# Reading a minibinder interface one mutation at a time

The target is a bacterial bAvd-like domain-containing protein, and the sequence shown may be just one domain of it. Its binding site is a mostly helical surface that mixes hydrophobic patches with acidic and basic side chains. The binder is an 89-residue helical minibinder.

Target sequence: MSSGSIPTVYVQWETFLHWLLDRTEGFPKRLRFTLTSRIDNRALDVFERLVEARYSRDKINLLSAINRDLEILRLLLRIAHDRRALDHRAFDHATVQIDTTGRMIGGWLRQQRQRSNTR

Starting binder sequence: DYQEYADRLAAFQDATQAAFETAIRNNPDEDDPEFQEFMAEMLIESLRQRIELIRESDLSDEEKADRIGLVEALIRSYERFLEALRANR

A model of the two together, with the target as the first chain:
């Protein structure tokens, strides 16, 4: 369990979250509540669900919910880029960070499904 | 216990999202400064309530501090937005 460990994915997401909040603060004010707050809150919810998955017996459902949150974030960030709230470099960085987290979640989810299927 | 906190947080998130969607739907002029001020104040208050929910939980002191720190950063961000909005009157 070298990559995708619970501490590693927390550090990955927390680091990204700080970067993302700095960027979203600079978004145009007309997008503040239709786009920006949705991005901010969804990203915070991912962090909360990552912590919850550490303690929950129902990890498969939580990790699946995180995957859905990541897909929604990708969509919202693409909209932000299309509306020029994120430049191309910032959008590429966000995509890489979300994809990296998604691979960690995918590995964790496969591990949990393996445990369920061996019995 | 953690499951009680997780259940309360999920219910809070759902109610907050529904309230925001209703407010946006009822106010089609998103550039209206009065609407933006109302939305900012509502968001800040909801984030403060999230902090209280975290404080009431059985989470460890370290887990509370981490989560509260992130929520406080969001509050400060929206407080700066609100200050800028009011300065442009």
């Amino acid at each position: 369990m070298s990559s995708g460990s619970i501490p590693t994915v927390y550090v990955q997401w927390e680091t990204f979250l700080h970067w993302l909040l700095d960027r979203t603060e600079g978004f145009p004010k007309r997008l503040r509540f239709t786009l920006t707050s949705r991005i901010d809150n969804r990203a915070l919810d991912v962090f909360e669900r990552l912590v919850e998955a550490r303690y929950s017996r129902d990890k498969i459902n939580l990790l699946s919910a995180i995957n859905r949150d990541l897909e929604i974030l990708r969509l919202l960030l693409r909209i932000a880029h299309d509306r020029r709230a994120l430049d191309h470099r910032a959008f590429d960085h966000a995509t890489v960070q979300i994809d990296t987290t998604g691979r960690m979640i995918g590995g964790w989810l496969r591990q949990q499904r393996q445990r369920s299927n061996t019995r | 216990d953690y499951q009680e906190y997780a259940d309360r947080l999920a219910a809070f998130q759902d109610a907050t999202q529904a309230a925001f969607e209703t407010a946006i739907r009822n106010n089609p002029d998103e550039d209206d400064p009065e609407f933006q001020e109302f939305m900012a104040e509502m968001l800040i208050e909801s984030l403060r309530q999230r902090i209280e929910l975290i404080r009431e939980s059985d989470l460890s002191d370290e887990e509370k501090a981490d989560r509260i720190g992130l929520v406080e950063a969001l509050i400060r961000s929206y407080e700066r937005f609100l200050e800028a909005l009011r300065a442009n009157r």

At the outset, binder helix 1 lies near the target's Asp45, Glu48 and Glu52. Helix 2 reaches from Lys29 and Phe33 of the target to Leu44, Asp45 and Glu48, while helix 3 crosses its Leu17, Leu21, Glu25, Asp40 and Tyr55.

All structures here, and the effect of every mutation, are computed rather than measured. Each trial mutates the working design, the best binder so far, and is compared with it.

## Trial 1: Q36L

Problem: Say whether Q36L, in binder helix 2, raises predicted binding.

Solution: It doesn't; it lowers it sharply. The binder's Gln36 hydrogen-bonds to the backbone of target Lys29. Leucine cannot make that bond and brings a branched hydrocarbon into polar surroundings, which may be why the variant has no reliable placement on the target. Gln36 stays.

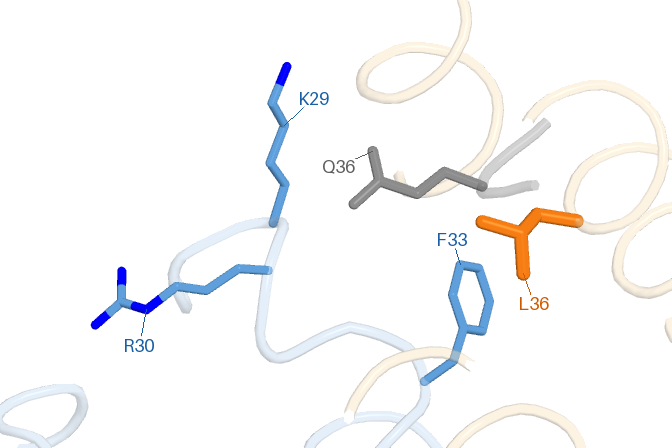
Q36L laid onto the earlier design's pose near target Lys29, Arg30 and Phe33, with the old side chain gray, the new one orange and target residues blue. These views use one predicted model apiece and draw its polar contacts as dashes; the discussion ignores those that don't recur across predictions.

## Trial 2: Q36M

Problem: If we make Q36M, do we lose predicted affinity?

Solution: Yes, it falls. Methionine is unbranched and close to glutamine in length, but lacks the amide that bonds to the target's Lys29 backbone. The modelled complex becomes uncertain, suggesting that similar reach is not enough. The mutation is dropped.

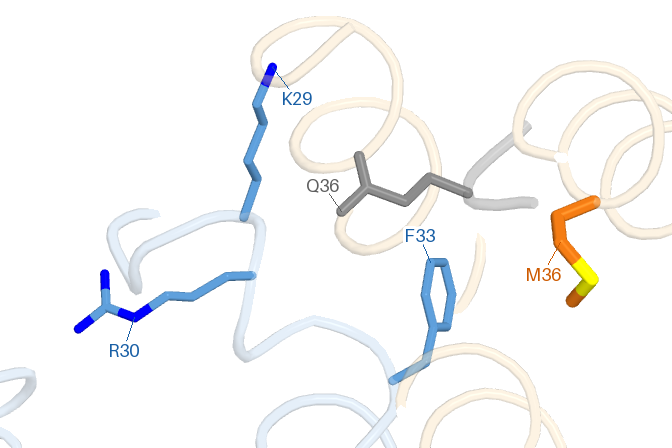
Q36M superimposed on the earlier design's pose, with target Lys29, Arg30 and Phe33.

## Trial 3: Q36K

Problem: In short, what is the expected effect of Q36K on binding?

Solution: It is expected to diminish binding. Lysine can donate hydrogen bonds, as Gln36 does, but it brings a positive charge toward the target's Lys29 and Arg30. Repulsion is plausible, though no dependable structure emerges to confirm it. The working design is unchanged.

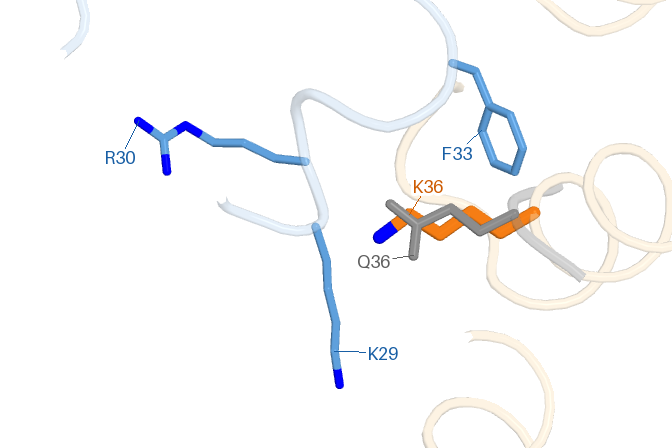
Q36K beside target Lys29, Arg30 and Phe33.

## Trial 4: Q13Y

Problem: Is Q13Y, in binder helix 1, harmful or helpful?

Solution: Harmful, according to the prediction. The binder's Gln13 hydrogen-bonds to target Asp45. Tyrosine also has a donor, but carries it at the end of a large, rigid ring that may not fit the same geometry. Its contacts cannot be assigned with confidence, and Gln13 is retained.

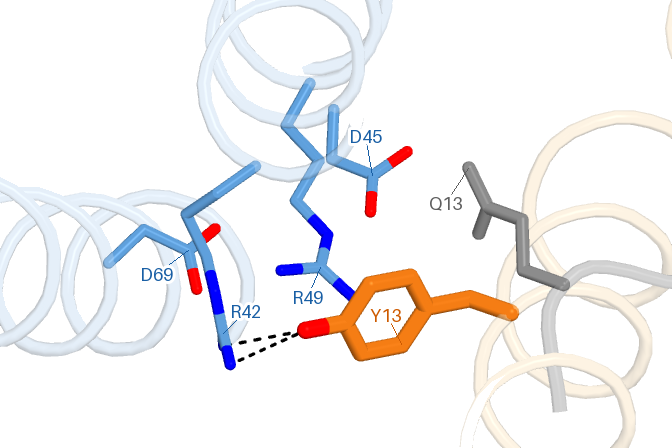
Q13Y with target Arg42, Asp45, Arg49 and Asp69.

## Trial 5: L43D

Problem: Does L43D, in binder helix 2, raise predicted binding?

Solution: It doesn't; it causes a large drop. The binder's Leu43 only grazes target Phe33, Ser37 and Asn41, so these contacts hardly explain the loss, and the variant's position is unresolved. Aspartate is a poor helix former and costly to bury, so it may disturb the binder's own packing. Leu43 stays.

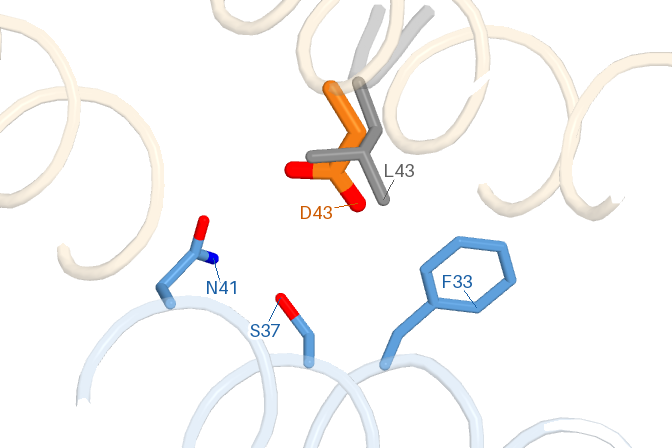
L43D near target Phe33, Ser37 and Asn41.

## Trial 6: L9F

Problem: If we make L9F in binder helix 1, do we lose affinity?

Solution: Yes, predicted affinity falls. The binder's Leu9 rests against target Glu48, whose side-chain carbons offer a small nonpolar surface. Phenylalanine is still hydrophobic, but its broad ring may fit that surface less well. No convincing binding arrangement results, and the mutation is set aside.

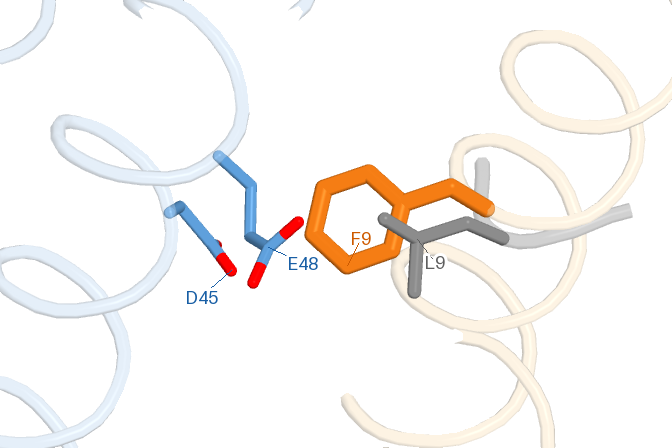
L9F beside target Asp45 and Glu48.

## Trial 7: A40S and S77L

Problem: What is the expected effect of A40S in binder helix 2 together with S77L in helix 3?

Solution: The pair is expected to weaken binding. The binder's Ala40 lightly brushes target Phe33, and its Ser77 lies against target Glu25. The mutations put a hydroxyl near an aromatic ring and a greasy side chain near an acid. Either could be a mismatch, but they come together and leave the docking uncertain, so neither can be singled out. Both are discarded.

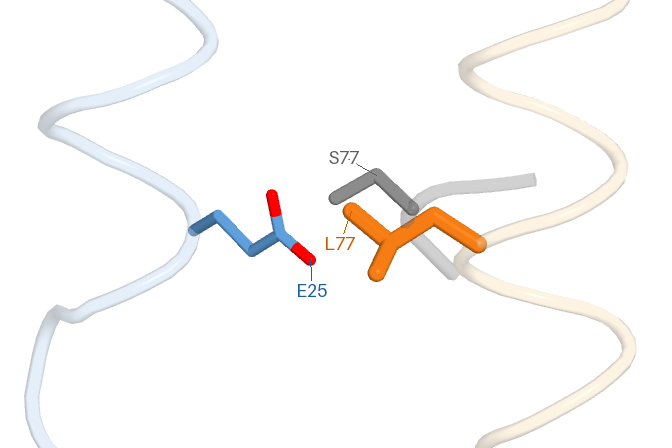
S77L next to target Glu25.

## Trial 8: E63A

Problem: Is E63A, in binder helix 3, harmful or helpful?

Solution: Harmful, as modelled. The binder's Glu63 both leans on target Tyr55 and hydrogen-bonds to it. Alanine suits a helix but has neither the reach nor the acceptor group, which probably costs the interface a useful contact. The variant finds no trustworthy placement, and Glu63 remains.

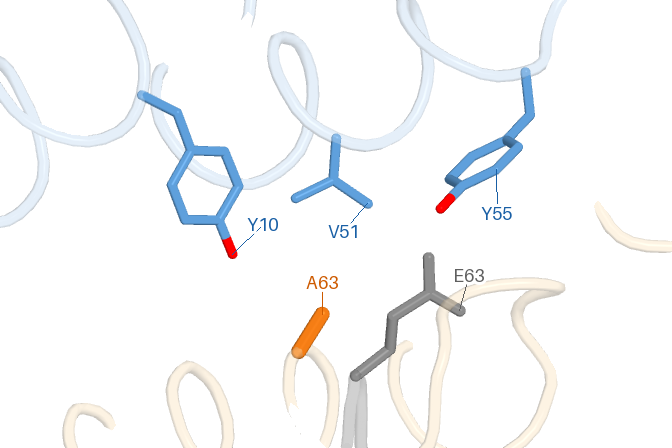
E63A with target Tyr10, Val51 and Tyr55.

## Trial 9: L9V

Problem: Say whether L9V raises predicted binding.

Solution: It doesn't; it lowers it, and the complex is poorly defined. Valine is shorter than leucine and less comfortable in a helix, so it may fall short of target Glu48. Since a larger hydrophobic residue also loses here, shape seems to matter beyond hydrophobicity. The binder keeps Leu9.

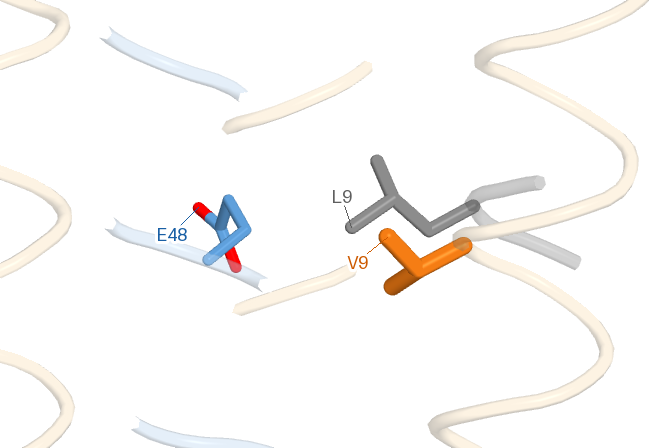
L9V beside target Glu48.

## Trial 10: R80Y

Problem: If we make R80Y in binder helix 3, do we lose affinity?

Solution: Yes, computed affinity declines. The binder's Arg80 forms a salt bridge with target Glu25, and neutral tyrosine cannot replace that charge pairing. This is the likely cause, although the new contacts remain unclear. Arg80 is retained.

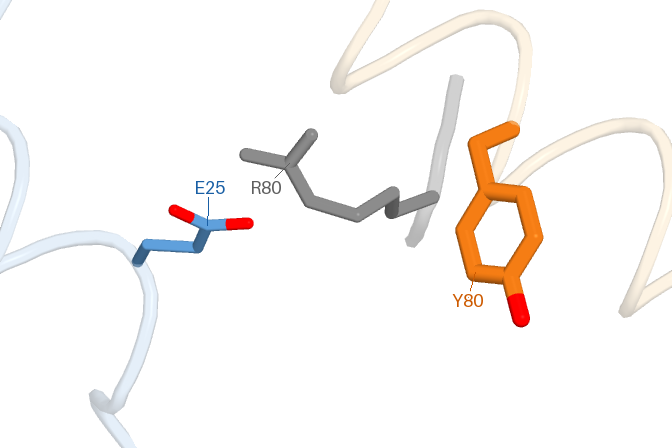
R80Y next to target Glu25.

## Trial 11: L74F

Problem: What effect is L74F, in binder helix 3, expected to have on binding?

Solution: It is expected to enhance binding. The binder's Leu74 sits against target Leu21 and Asp40. Phenylalanine keeps both contacts and also reaches target Leu44, so the ring appears to fill spare room between two hydrophobic side chains. L74F enters the working design.

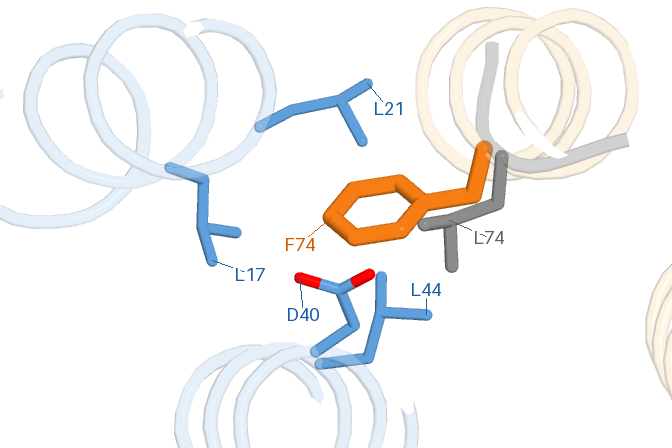
L74F among target Leu17, Leu21, Asp40 and Leu44.

## Trial 12: Q36R

Problem: With Phe74 now in the binder, is Q36R harmful or helpful?

Solution: Very harmful, the prediction suggests. In this working design, Gln36 rests against target Lys29 without the earlier hydrogen bond, so that bond cannot be the whole story. Arginine adds bulk and positive charge beside the target's Lys29, Arg30 and Arg32, a likely mismatch. The binder no longer settles reliably on the target, and Gln36 stays.

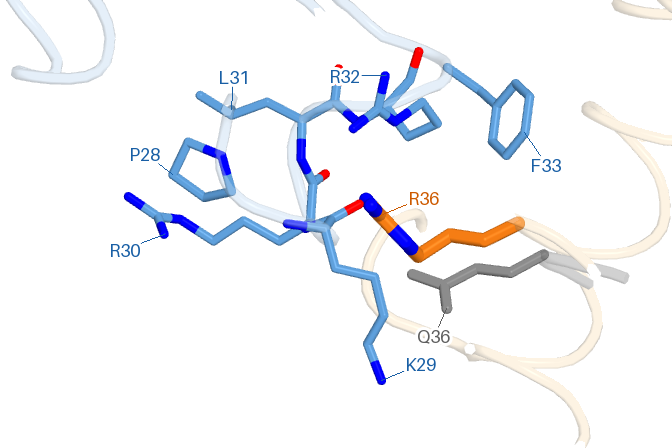
Q36R laid onto the earlier design's pose, along the target stretch from Pro28 to Phe33.

## Trial 13: D31M and R50Q

Problem: Do D31M, in a binder loop, and R50Q, in helix 2, together raise predicted binding?

Solution: They don't; they lower it greatly. The binder's Asp31 makes only glancing contact with target Arg30, while its Arg50 forms a salt bridge with target Asp45. Both mutations remove a charge that complements the target. The salt bridge is the more obvious loss, but neither mutation is tested alone and the resulting structure is doubtful. Neither is carried forward.

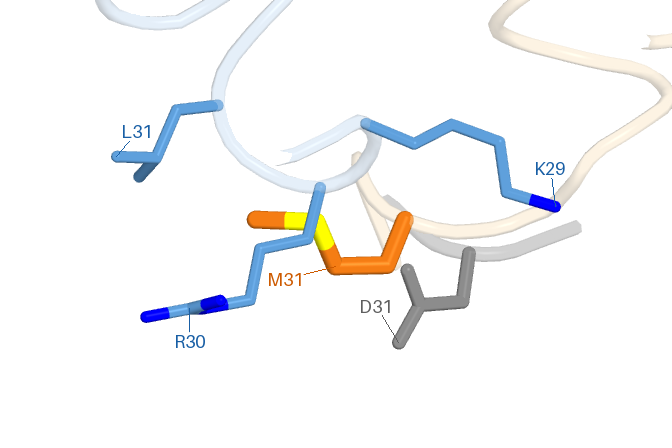
D31M superimposed on the earlier design's pose, near target Lys29, Arg30 and Leu31.

## Trial 14: S77K

Problem: If we make S77K in binder helix 3, do we lose affinity?

Solution: No, we gain predicted affinity. In the working design, Ser77 touches target Leu21. Lysine keeps that contact, lies along target Glu25, hydrogen-bonds to Thr24 and forms a salt bridge with Asp40. Its long carbon chain and charged tip seem well matched to a hydrophobic spot flanked by acids.

Contacts also shift elsewhere. Binder Gln13 and Gln17 gain hydrogen bonds to target Arg49 and Arg42, respectively, and binder Tyr2 trades target Val51 for Ser56. Binder Tyr78 loses its contact with target Arg32, and binder Phe81 with target Lys29. The benefit may therefore not be entirely local. S77K joins L74F in the working design.

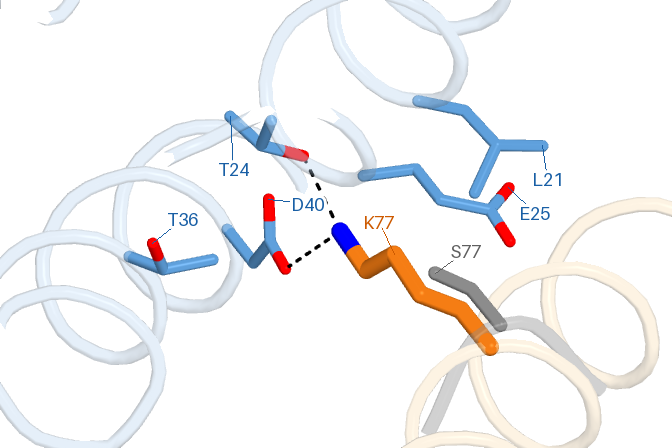
S77K with target Leu21, Thr24, Glu25, Thr36 and Asp40.

## Trial 15: Q36R

Problem: With both Phe74 and Lys77 in the binder, what is the expected effect of Q36R?

Solution: It is expected to diminish binding severely. Gln36 now lies against target Phe33, yet arginine again leaves the complex without a credible arrangement. As hydrophobic and positive replacements have both lost, this position seems to favor a neutral, polar side chain. The mutation is rejected.

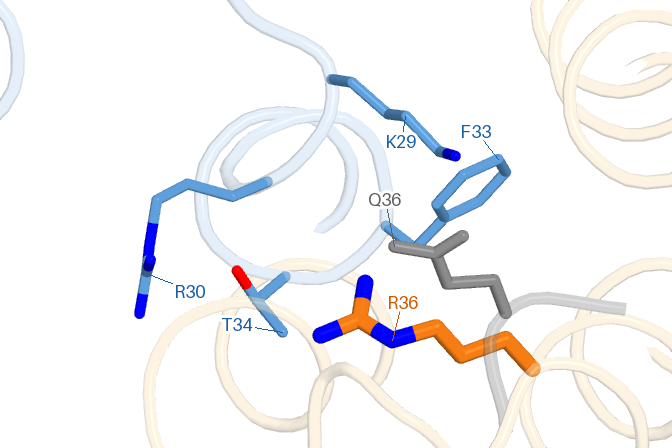
Q36R laid onto the earlier design's pose, near target Lys29, Arg30, Phe33 and Thr34.

## Trial 16: Y5W and F81N

Problem: Is Y5W in binder helix 1, combined with F81N in helix 3, harmful or helpful?

Solution: Helpful, going by the prediction. Binder Tyr5 has no persistent target contact in the working design, and neither does tryptophan. Binder Phe81 touches target Glu25, Arg32 and Phe33, whereas asparagine keeps only Arg32 and Phe33. Elsewhere, binder Phe20 gains a contact with target Ser37.

A small amide may suit this partly charged edge, or tryptophan may alter the binder's own packing. The contacts do not settle the cause, and neither mutation can take the credit alone. Both are kept.

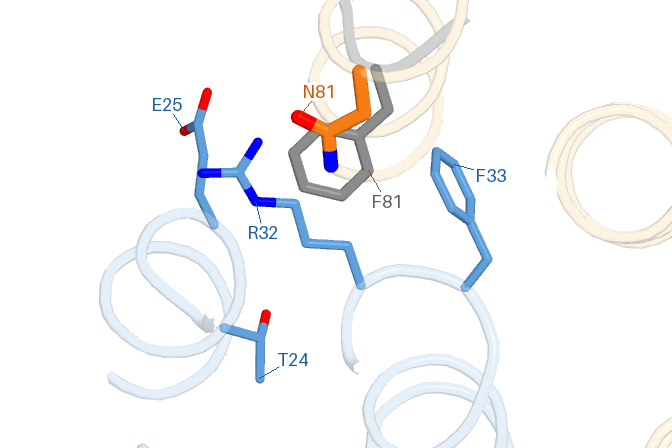
F81N near target Thr24, Glu25, Arg32 and Phe33.

## The resulting design

The best design overall carries Y5W, L74F, S77K and F81N. It is predicted to bind far better than the starting design, and its interface is modelled with confidence.

Final binder sequence: DYQEWADRLAAFQDATQAAFETAIRNNPDEDDPEFQEFMAEMLIESLRQRIELIRESDLSDEEKADRIGLVEAFIRKYERNLEALRANR

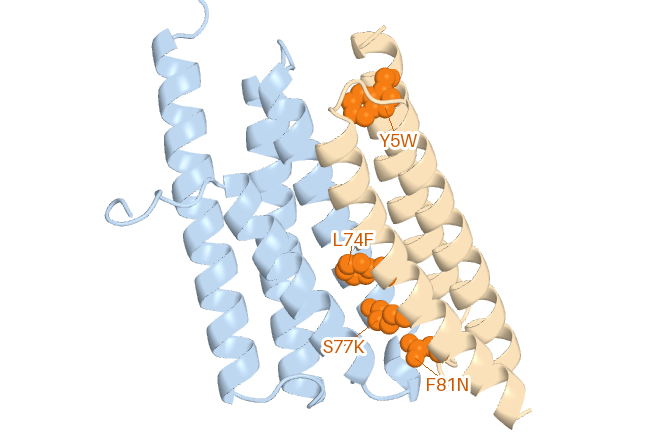
The whole final complex, with the target pale blue, the binder pale orange and the side chains that differ from the start as orange spheres.

## What this target wants from a binder

The predictions favor a helix 3 that covers the target's hydrophobic surface and pairs with the charges around it. Binder Leu70 meets target Leu17, His18 and Phe47, and an aromatic ring at binder position 74 covers Leu21 and Asp40. Long, positive side chains suit binder positions 77 and 80, forming salt bridges with target Asp40 and Glu25, respectively. Binder Tyr78 hydrogen-bonds to target Thr36 and Asp40. The acid at binder position 63 is worth keeping, and in the final model it pairs with target Arg54.

On helix 2, the favored choices are glutamine at 36 against target Phe33, leucine at 43 against Ser37, and arginine at 50 paired with Asp45. On helix 1, they are leucine at 9 against target Glu48 and glutamine at 13 between Asp45 and Arg49. Trp5 and Asn81 are supported only as a pair.

The predictions argue against hydrophobic or positive replacements at binder position 36, aspartate at 43, tyrosine at 13 or 80, alanine at 63, and either phenylalanine or valine at 9. They also disfavor A40S with S77L, and D31M with R50Q. Extra size appears to pay where it reaches unused hydrophobic surface or a complementary charge while preserving the contacts already there.